The binding site on this target, an adenosine monophosphate-protein transferase from Sutterellaceae, poses a problem of mixed chemistry. Leucine, isoleucine and aromatic side chains lie among arginines, a lysine and acidic groups, so a binder must cover nonpolar surface while accommodating charge.

Target sequence: MQDSDKKSLENAKLLFSTGAIRQFEVGNFKSLKQVHLFLFKDVYPDAGRLRQTNLSERSFRYLSIVYLEAALSKIEKLPQSNFQEILSKYIEMNLAHPFRKKSCWVTRIWLNMLLQQQLGKVIDWTKVHKTSYLQAMDRSLINQLELNVLLQDALSDDIDNLAMILNGLESSYSFDET

Starting minibinder, 77 residues: SEEEEEEFIEDLMELERLEIKIEQYENDIKDALVVLKEDDEDSDFVKELLKQYIKEIKEVIKERDELIKKIEKERKQ

Predicted complex (target, then binder):
């Protein structure tokens, strides 16, 4: 594990243990930027700023930078009142992939902020099998069912279980290459 | 107008989204074809899945082509 990865995971621990995450809004792009900046301000020179290049991962192509700002404006206005709406919003934000590094990891934190506020739940990422999750994400524009089942099976009511949340952040940190 | 430019950008975004869907279907079809070559010929489940993917990709391609025609018509005005 690289030193930058260790620093990022330490910043994630601080984000939750200090309560800084509770100061952020939920479900808008501003909060996604705030999470990314908090995690990476001393790791990446472009923490909190939009990527400048087109990206893909495995065989999944993320949204062109030409449309990124317009997409983010649209995504943050999407409804978030129930699990299906939150999942759709998450899928769209994942497609947008706004940062050069660690967009997917930060967006998973953002997803849990939505689930916690709206439903009183969080995903226990230690229950999510990496290969199954990546396949479900890559198919999610075609069909959300696979992702829906996988994430519902990992939902927890134990929203104050800091150890579970931090173990989940650590276990899912290496799910993505970018 | 501002509204016409916003609609054009949104149509281009949707076109990109449709292209990404087509790419995912193409990958799934390639994967299914590899499975059929490596398994014996009585893998009926994989054959039905492939049939469904081909049906679905045709619908997405039709949607993409209709959007291209819409964009081209509007750009001529």
């Amino acid at each position: 594990m690289q030193d930058s990865d260790k620093k990022s995971l330490e910043n994630a621990k601080l984000l939750f243990s200090t309560g800084a995450i509770r100061q952020f809004e939920v479900g808008n792009f501003k909060s996604l930027k705030q999470v990314h900046l908090f995690l990476f301000k001393d790791v990446y020179p472009d923490a909190g700023r939009l990527r400048q290049t087109n990206l893909s991962e495995r065989s999944f192509r993320y949204l062109s930078i030409v449309y990124l700002e317009a997409a983010l404006s649209k995504i943050e206005k999407l409804p978030q009142s129930n699990f299906q709406e939150i999942l759709s919003k998450y899928i769209e934000m994942n497609l947008a992939h706004p940062f050069r590094k660690k967009s997917c990891w930060v967006t998973r934190i953002w997803l849990n902020m939505l689930l916690q506020q709206q439903l009183g739940k969080v995903i226990d990422w230690t229950k999510v099998h990496k290969t199954s999750y990546l396949q479900a994400m890559d198919r999610s524009l075609i069909n959300q069912l696979e992702l829906n089942v996988l994430l519902q099976d990992a939902l927890s009511d134990d929203i104050d279980n800091l150890a579970m949340i931090l173990n989940g952040l650590e276990s899912s940190y290496s799910f993505d290459e970018t | 107008s501002e509204e016409e430019e916003e609609e054009f950008i949104e149509d281009l975004m949707e076109l990109e989204r449709l292209e990404i869907k087509i790419e995912q279907y193409e990958n799934d079809i390639k994967d299914a074809l590899v499975v059929l070559k490596e398994d014996d010929e009585d893998s009926d489940f994989v054959k039905e899945l492939l049939k469904q993917y081909i049906k679905e990709i045709k619908e997405v391609i039709k949607e993409r082509d209709e959007l291209i025609k819409k964009i081209e018509k509007e750009r001529k005005q």

The binder lays its first helix along the site, from target residues Y67 and A70 at one end to R139 and I142 at the other, and Y53 reaches in from its second helix. All substitutions are in the binder, and every residue named below with a number of 59 or higher is the target's. Each design is compared with the template, the best design up to that point. Nothing here is measured in a laboratory: structures and outcomes alike are computed.

## Design 1

E16H gives a large predicted gain. The glutamate, on the first helix, forms a salt bridge with target R61 and lies against L63 and Y67. Histidine instead hydrogen-bonds to the R61 backbone and touches R61, L63 and L95, while binder I9 gains contact with A70 and K74. A largely neutral ring plausibly suits these leucines better than a carboxylate, which is costly to bury. This design becomes the template.

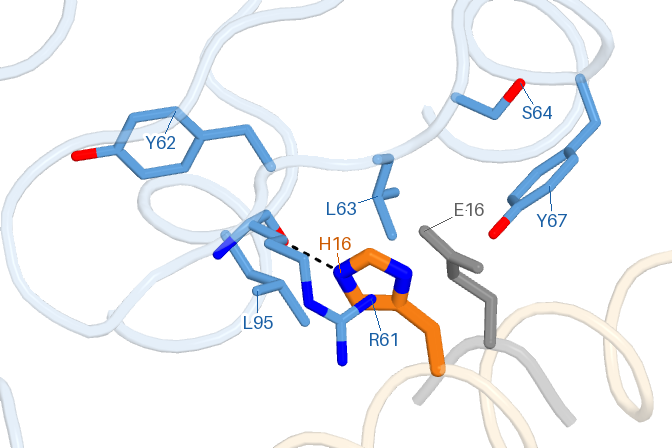
E16H beside target R61, L63, Y67 and L95, with the old side chain gray, the new one orange and target residues blue. Dashes in these pictures mark polar contacts in a single prediction; the text goes by what most predictions agree on, which may be fewer bonds.

## Design 2

I9F is computed to be strongly unfavorable. Isoleucine, near the start of the first helix, rests on target A70 and K74. With phenylalanine, the complex has no reliable predicted arrangement, so contacts cannot explain the loss. The template keeps I9.

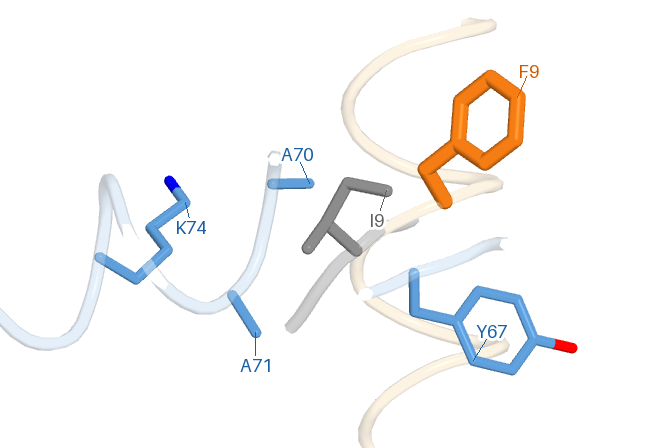
I9F near target Y67, A70, A71 and K74.

## Design 3

E6R, I9M and E23W together bring a large predicted loss. In the template, E6 grazes target K74, I9 meets A70 and K74, and E23 pairs with R61. The variant cannot be placed with confidence. Arginine near a lysine and the removal of a salt bridge are both possible costs, but neither is isolated.

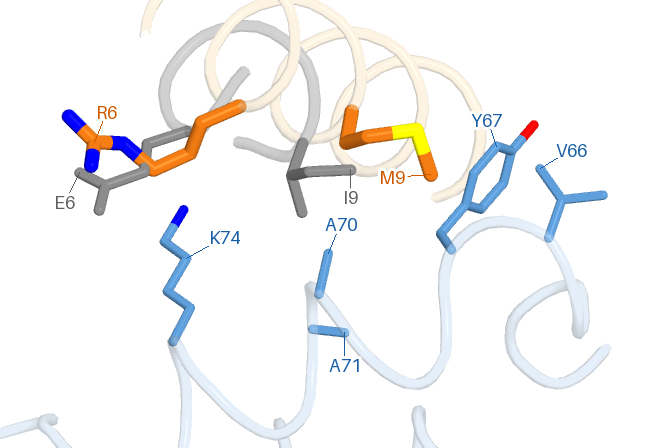
I9M and E6R near target Y67, A70 and K74.

## Design 4

The combination M13K, R17Y and I20V is computed to be unfavorable. Lysine keeps methionine's contacts with target Y67 and A71 but loses I75. Tyrosine trades arginine's salt bridge with E92 for a hydrogen bond, and touches L63 and L95 in place of L141. Valine still reaches L141. Binder I9 leaves A70 and K74 for Y67, and H16 loses L95. A charge at the largely nonpolar position 13 may be the cost, though the effects cannot be separated. None is kept.

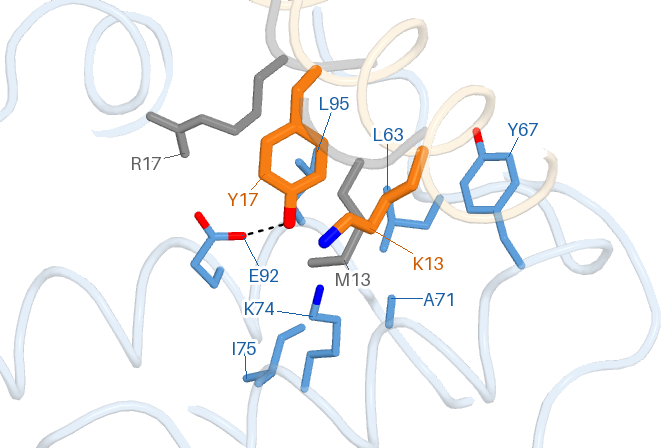
M13K and R17Y among target L63, Y67, A71, I75, E92 and L95.

## Design 5

A predicted loss follows E6M, E23H and Q24L. Methionine gains contact with target K74, but histidine gives up the R61 salt bridge and sits against S59. Leucine touches D138 and I142, yet cannot make glutamine's hydrogen bonds to S59 and the D138 backbone. The new packing apparently fails to repay the lost polar pairings, and the template stands.

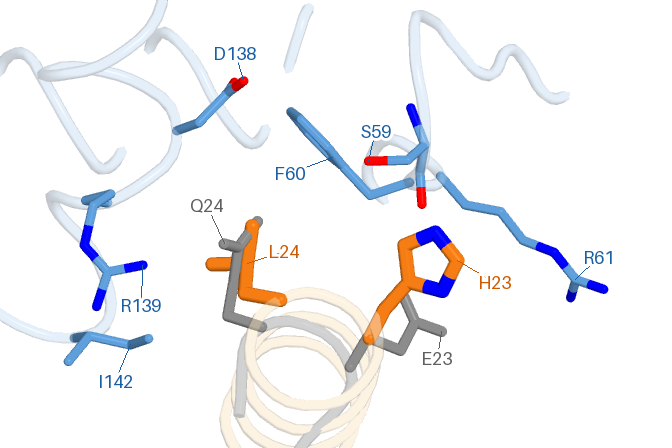
Q24L and E23H near target S59, R61, D138 and I142.

## Design 6

E6Y, I9M and Q24Y are computed to be highly unfavorable as a set. They alter the binder's approach to target A70 and K74 and put a bulky ring where glutamine hydrogen-bonds to S59 and D138. No dependable binding geometry emerges, leaving the cause unknown.

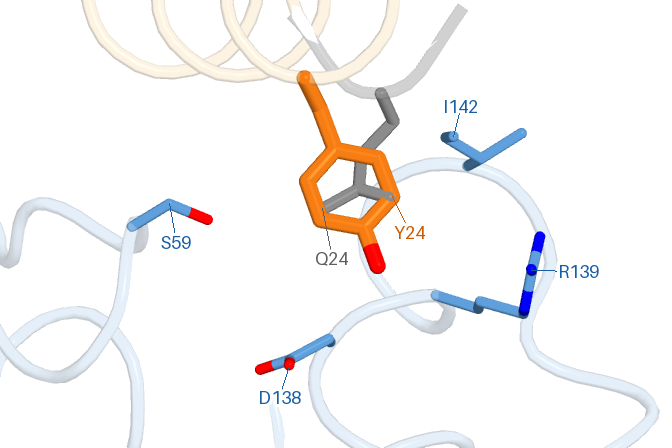
Q24Y near target S59, D138, R139 and I142.

## Design 7

For E6D, H16K and Q24E, the predicted loss is large. The model finds no convincing placement, so any explanation rests on the template's contacts. Lysine would bring positive charge beside target R61, L63 and L95, and glutamate cannot donate a hydrogen bond to the D138 backbone as glutamine can. H16 stays.

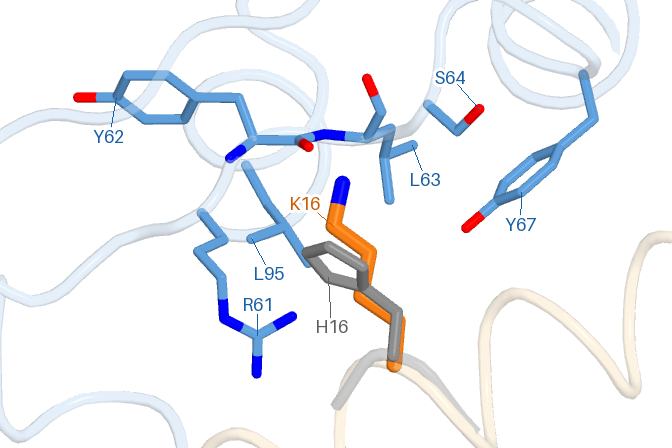
H16K laid onto the earlier design's pose, near target R61, L63 and L95.

## Design 8

K21R alone is computed to be unfavorable. Lysine, midway along the first helix, lies against target L141 and I142. Arginine retains only I142, and binder Y25 loses its own contact with that residue. Since the charge is unchanged, shape is the likelier cause: the broad guanidinium group may fit this nonpolar patch less well. Lysine is retained.

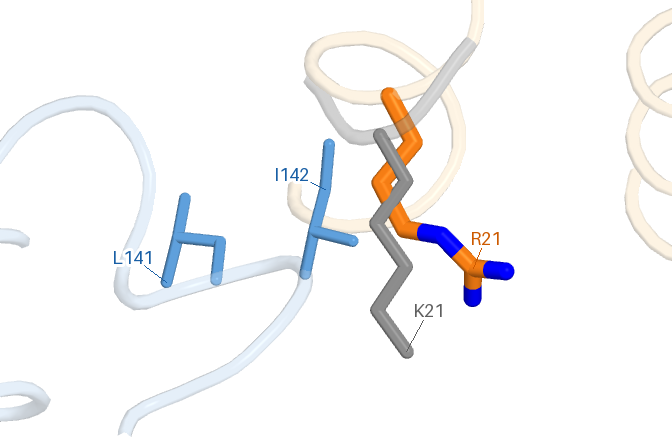
K21R beside target L141 and I142.

## Design 9

E6K, E19D and E56Q produce a large predicted loss. The shorter aspartate only brushes target R61, where E19 forms a salt bridge. K6 makes no lasting contact, nor does position 56 on the second helix in either form. Binder I9, M13 and K21 also lose contact with K74, I75 and I142, respectively. The broken bridge may contribute, as may repulsion between K6 and K74. All are discarded.

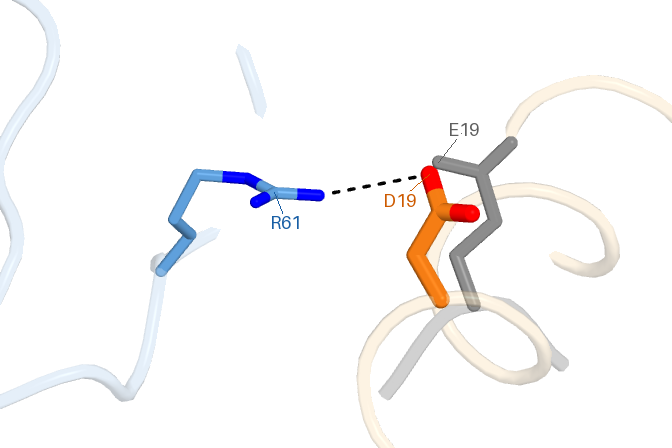
E19D beside target R61.

## Design 10

I9F, R17Y and D28A together yield a large predicted gain. Phenylalanine lies against target Y67 and A70, where isoleucine met A70 and K74. Tyrosine covers L63 and L95 and hydrogen-bonds to E92, replacing arginine's salt bridge. Alanine surrenders the R139 salt bridge and only skims R139 and I142. Meanwhile, binder M13 exchanges I75 for A70 and K74, and H16 moves its backbone hydrogen bond from R61 to S64.

Tyrosine seems well matched to its surroundings, with a ring for the leucines and a hydroxyl for the acid. Yet I9F alone is a predicted loss, as is R17Y with the partners it has in design 4. Context evidently matters, and no single substitution can take the credit. All three enter the template.

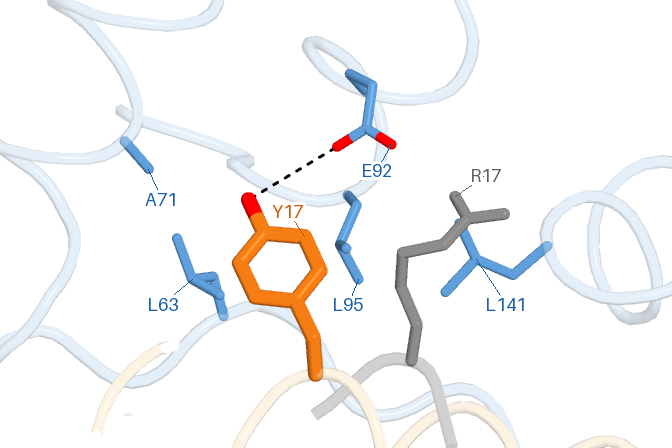
R17Y among target L63, A71, E92, L95 and L141.

## Design 11

K21I, E23Q and Y53G are computed to be unfavorable. Isoleucine makes only glancing contact with target L141, which lysine lies against, and neutral glutamine cannot keep the R61 salt bridge. Glycine removes the second helix's contact with I142 and its hydrogen bond to N143. Any of these could account for the result, and the template is unchanged.

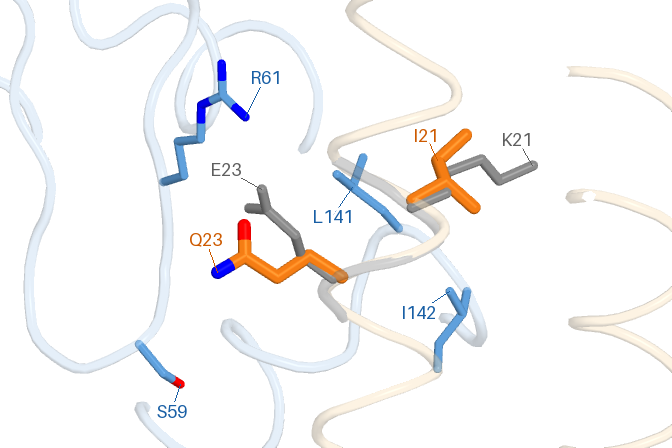
K21I and E23Q near target S59, R61, L141 and I142.

## Design 12

D11N, Q24R and Q52M leave the prediction about level. Position 11 stays off the target, and M52 just reaches N143. Arginine keeps glutamine's contacts with F60 and L141, loses R139 and I142, and hydrogen-bonds to the backbone of D138 instead of L141. A long hydrogen-bond donor thus seems acceptable here, although the set is not adopted.

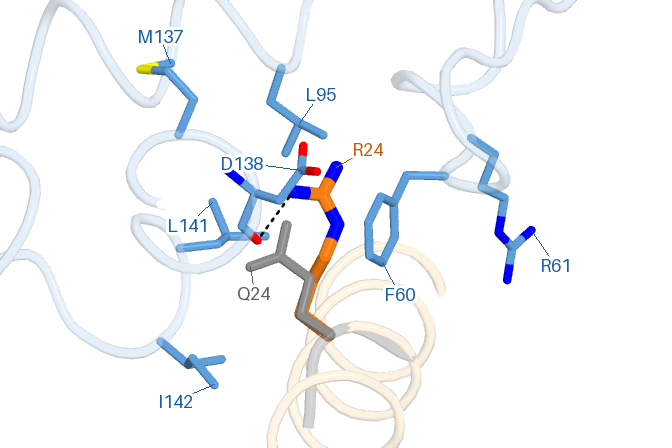
Q24R near target F60, D138, L141 and I142.

## Design 13

E10D is computed to be neutral. Both acids form a salt bridge with target K74, whose flexible side chain can presumably accommodate the shorter partner. The template keeps E10.

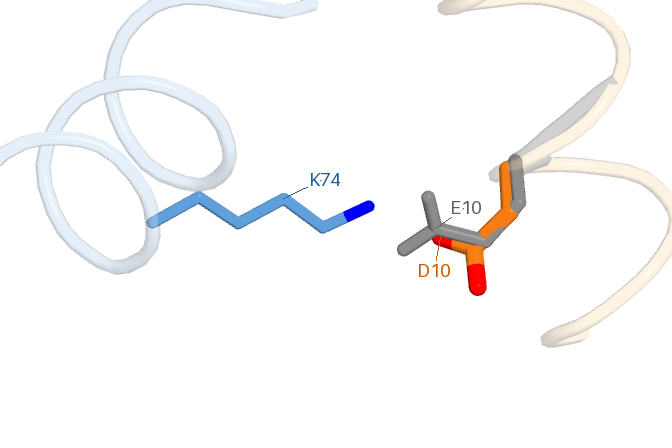
E10D beside target K74.

## Design 14

With F9G, Y25H and D31S comes a large predicted loss. Glycine gives up nearly all of the ring's contact with target Y67 and A70, and generally destabilizes a helix. Histidine still touches I142, but serine loses D31's salt bridge with R139, and binder Y53 no longer hydrogen-bonds to N143. Both ends of the interface appear to loosen, so the set is dropped.

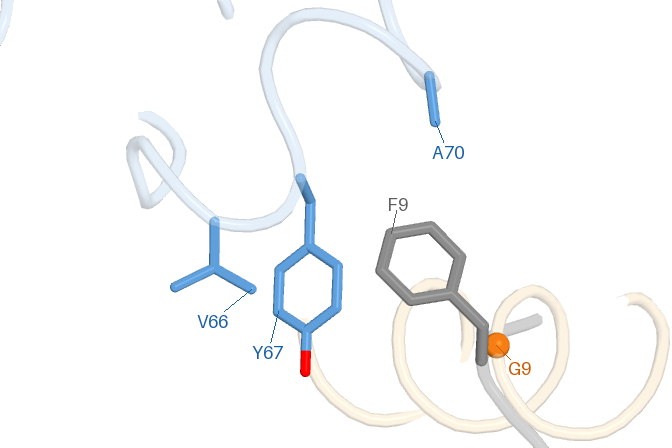
F9G near target V66, Y67 and A70.

## Design 15

V46T makes no appreciable predicted difference. Neither side chain at this second-helix position has lasting contact with the target, which probably explains the indifference. Valine remains.

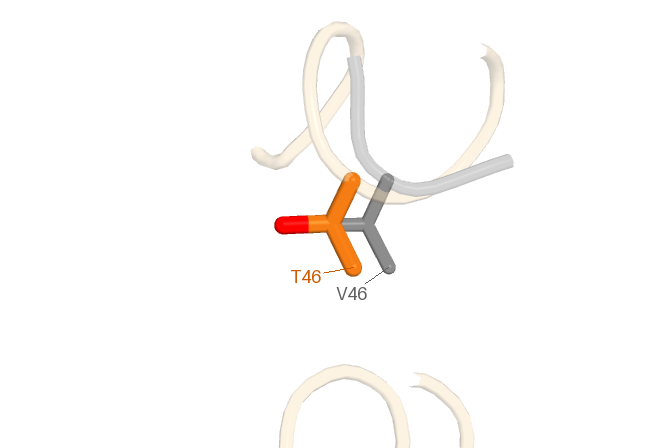
V46T, with no target residue close enough to be drawn.

## Design 16

The prediction is essentially unchanged by I57R. Although it swaps a hydrocarbon for a charge, this second-helix position engages the target neither before nor after. It is not carried forward.

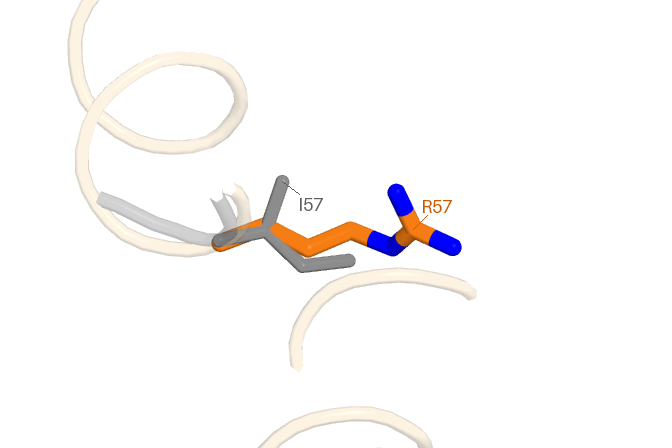
I57R, with no target residue near enough to show.

## Design 17

L12Q is computed to have little effect. Glutamine rests against target Y67 as leucine does, although binder M13 loses contact with K74. This position seems to tolerate a polar group, and the template keeps leucine.

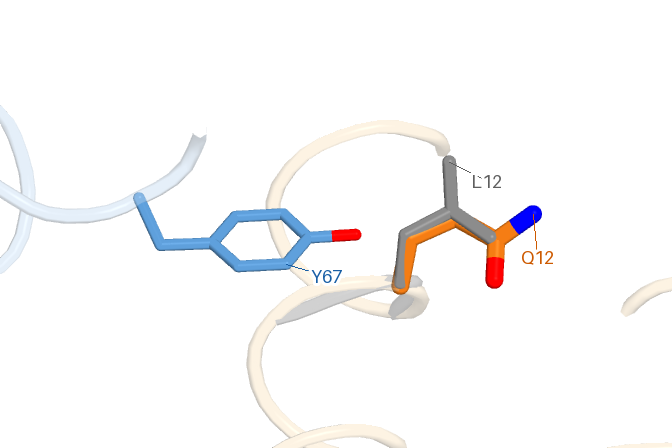
L12Q beside target Y67.

## What the target wants

The best design overall is design 10, which carries I9F, E16H, R17Y and D28A. Its interface is modelled with confidence and represents a large predicted gain over the start.

Final sequence: SEEEEEEFFEDLMELHYLEIKIEQYENAIKDALVVLKEDDEDSDFVKELLKQYIKEIKEVIKERDELIKKIEKERKQ

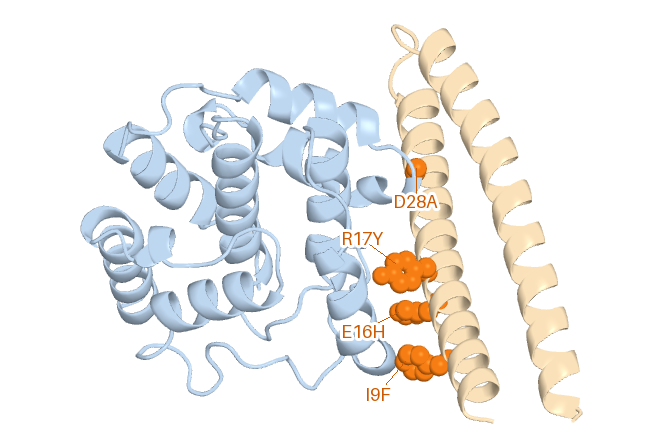
The whole final complex, with the target pale blue, the binder pale orange and side chains that differ from the start as orange spheres.

The predictions favor a helix with a mostly uncharged core. Binder F9 and M13 cover target Y67 and A70, while H16, Y17 and I20 gather around L63, the last two also reaching L95. Rings that can hydrogen-bond appear to suit positions 16 and 17. Only histidine's gain is isolated, and F9 is favored only alongside Y17 and A28.

Farther along, the favored design has lysine at 21 against L141, a hydrogen-bond donor at 24 for the target backbone, and Y25 and Y53 against I142. Acids at 10, 23 and 31 meet K74, R61 and R139. Positions 12, 46 and 57 tolerate the polar replacements tried.

The predictions argue against arginine at 21. With less certainty, because the changes come in groups, they also disfavor lysine at 13 or 16, glycine at 9 or 53, shortening E19, and removing the acids at 23 or 31. Salt bridges are not all needed, however: the best predicted design gives up those the start makes at 16, 17 and 28.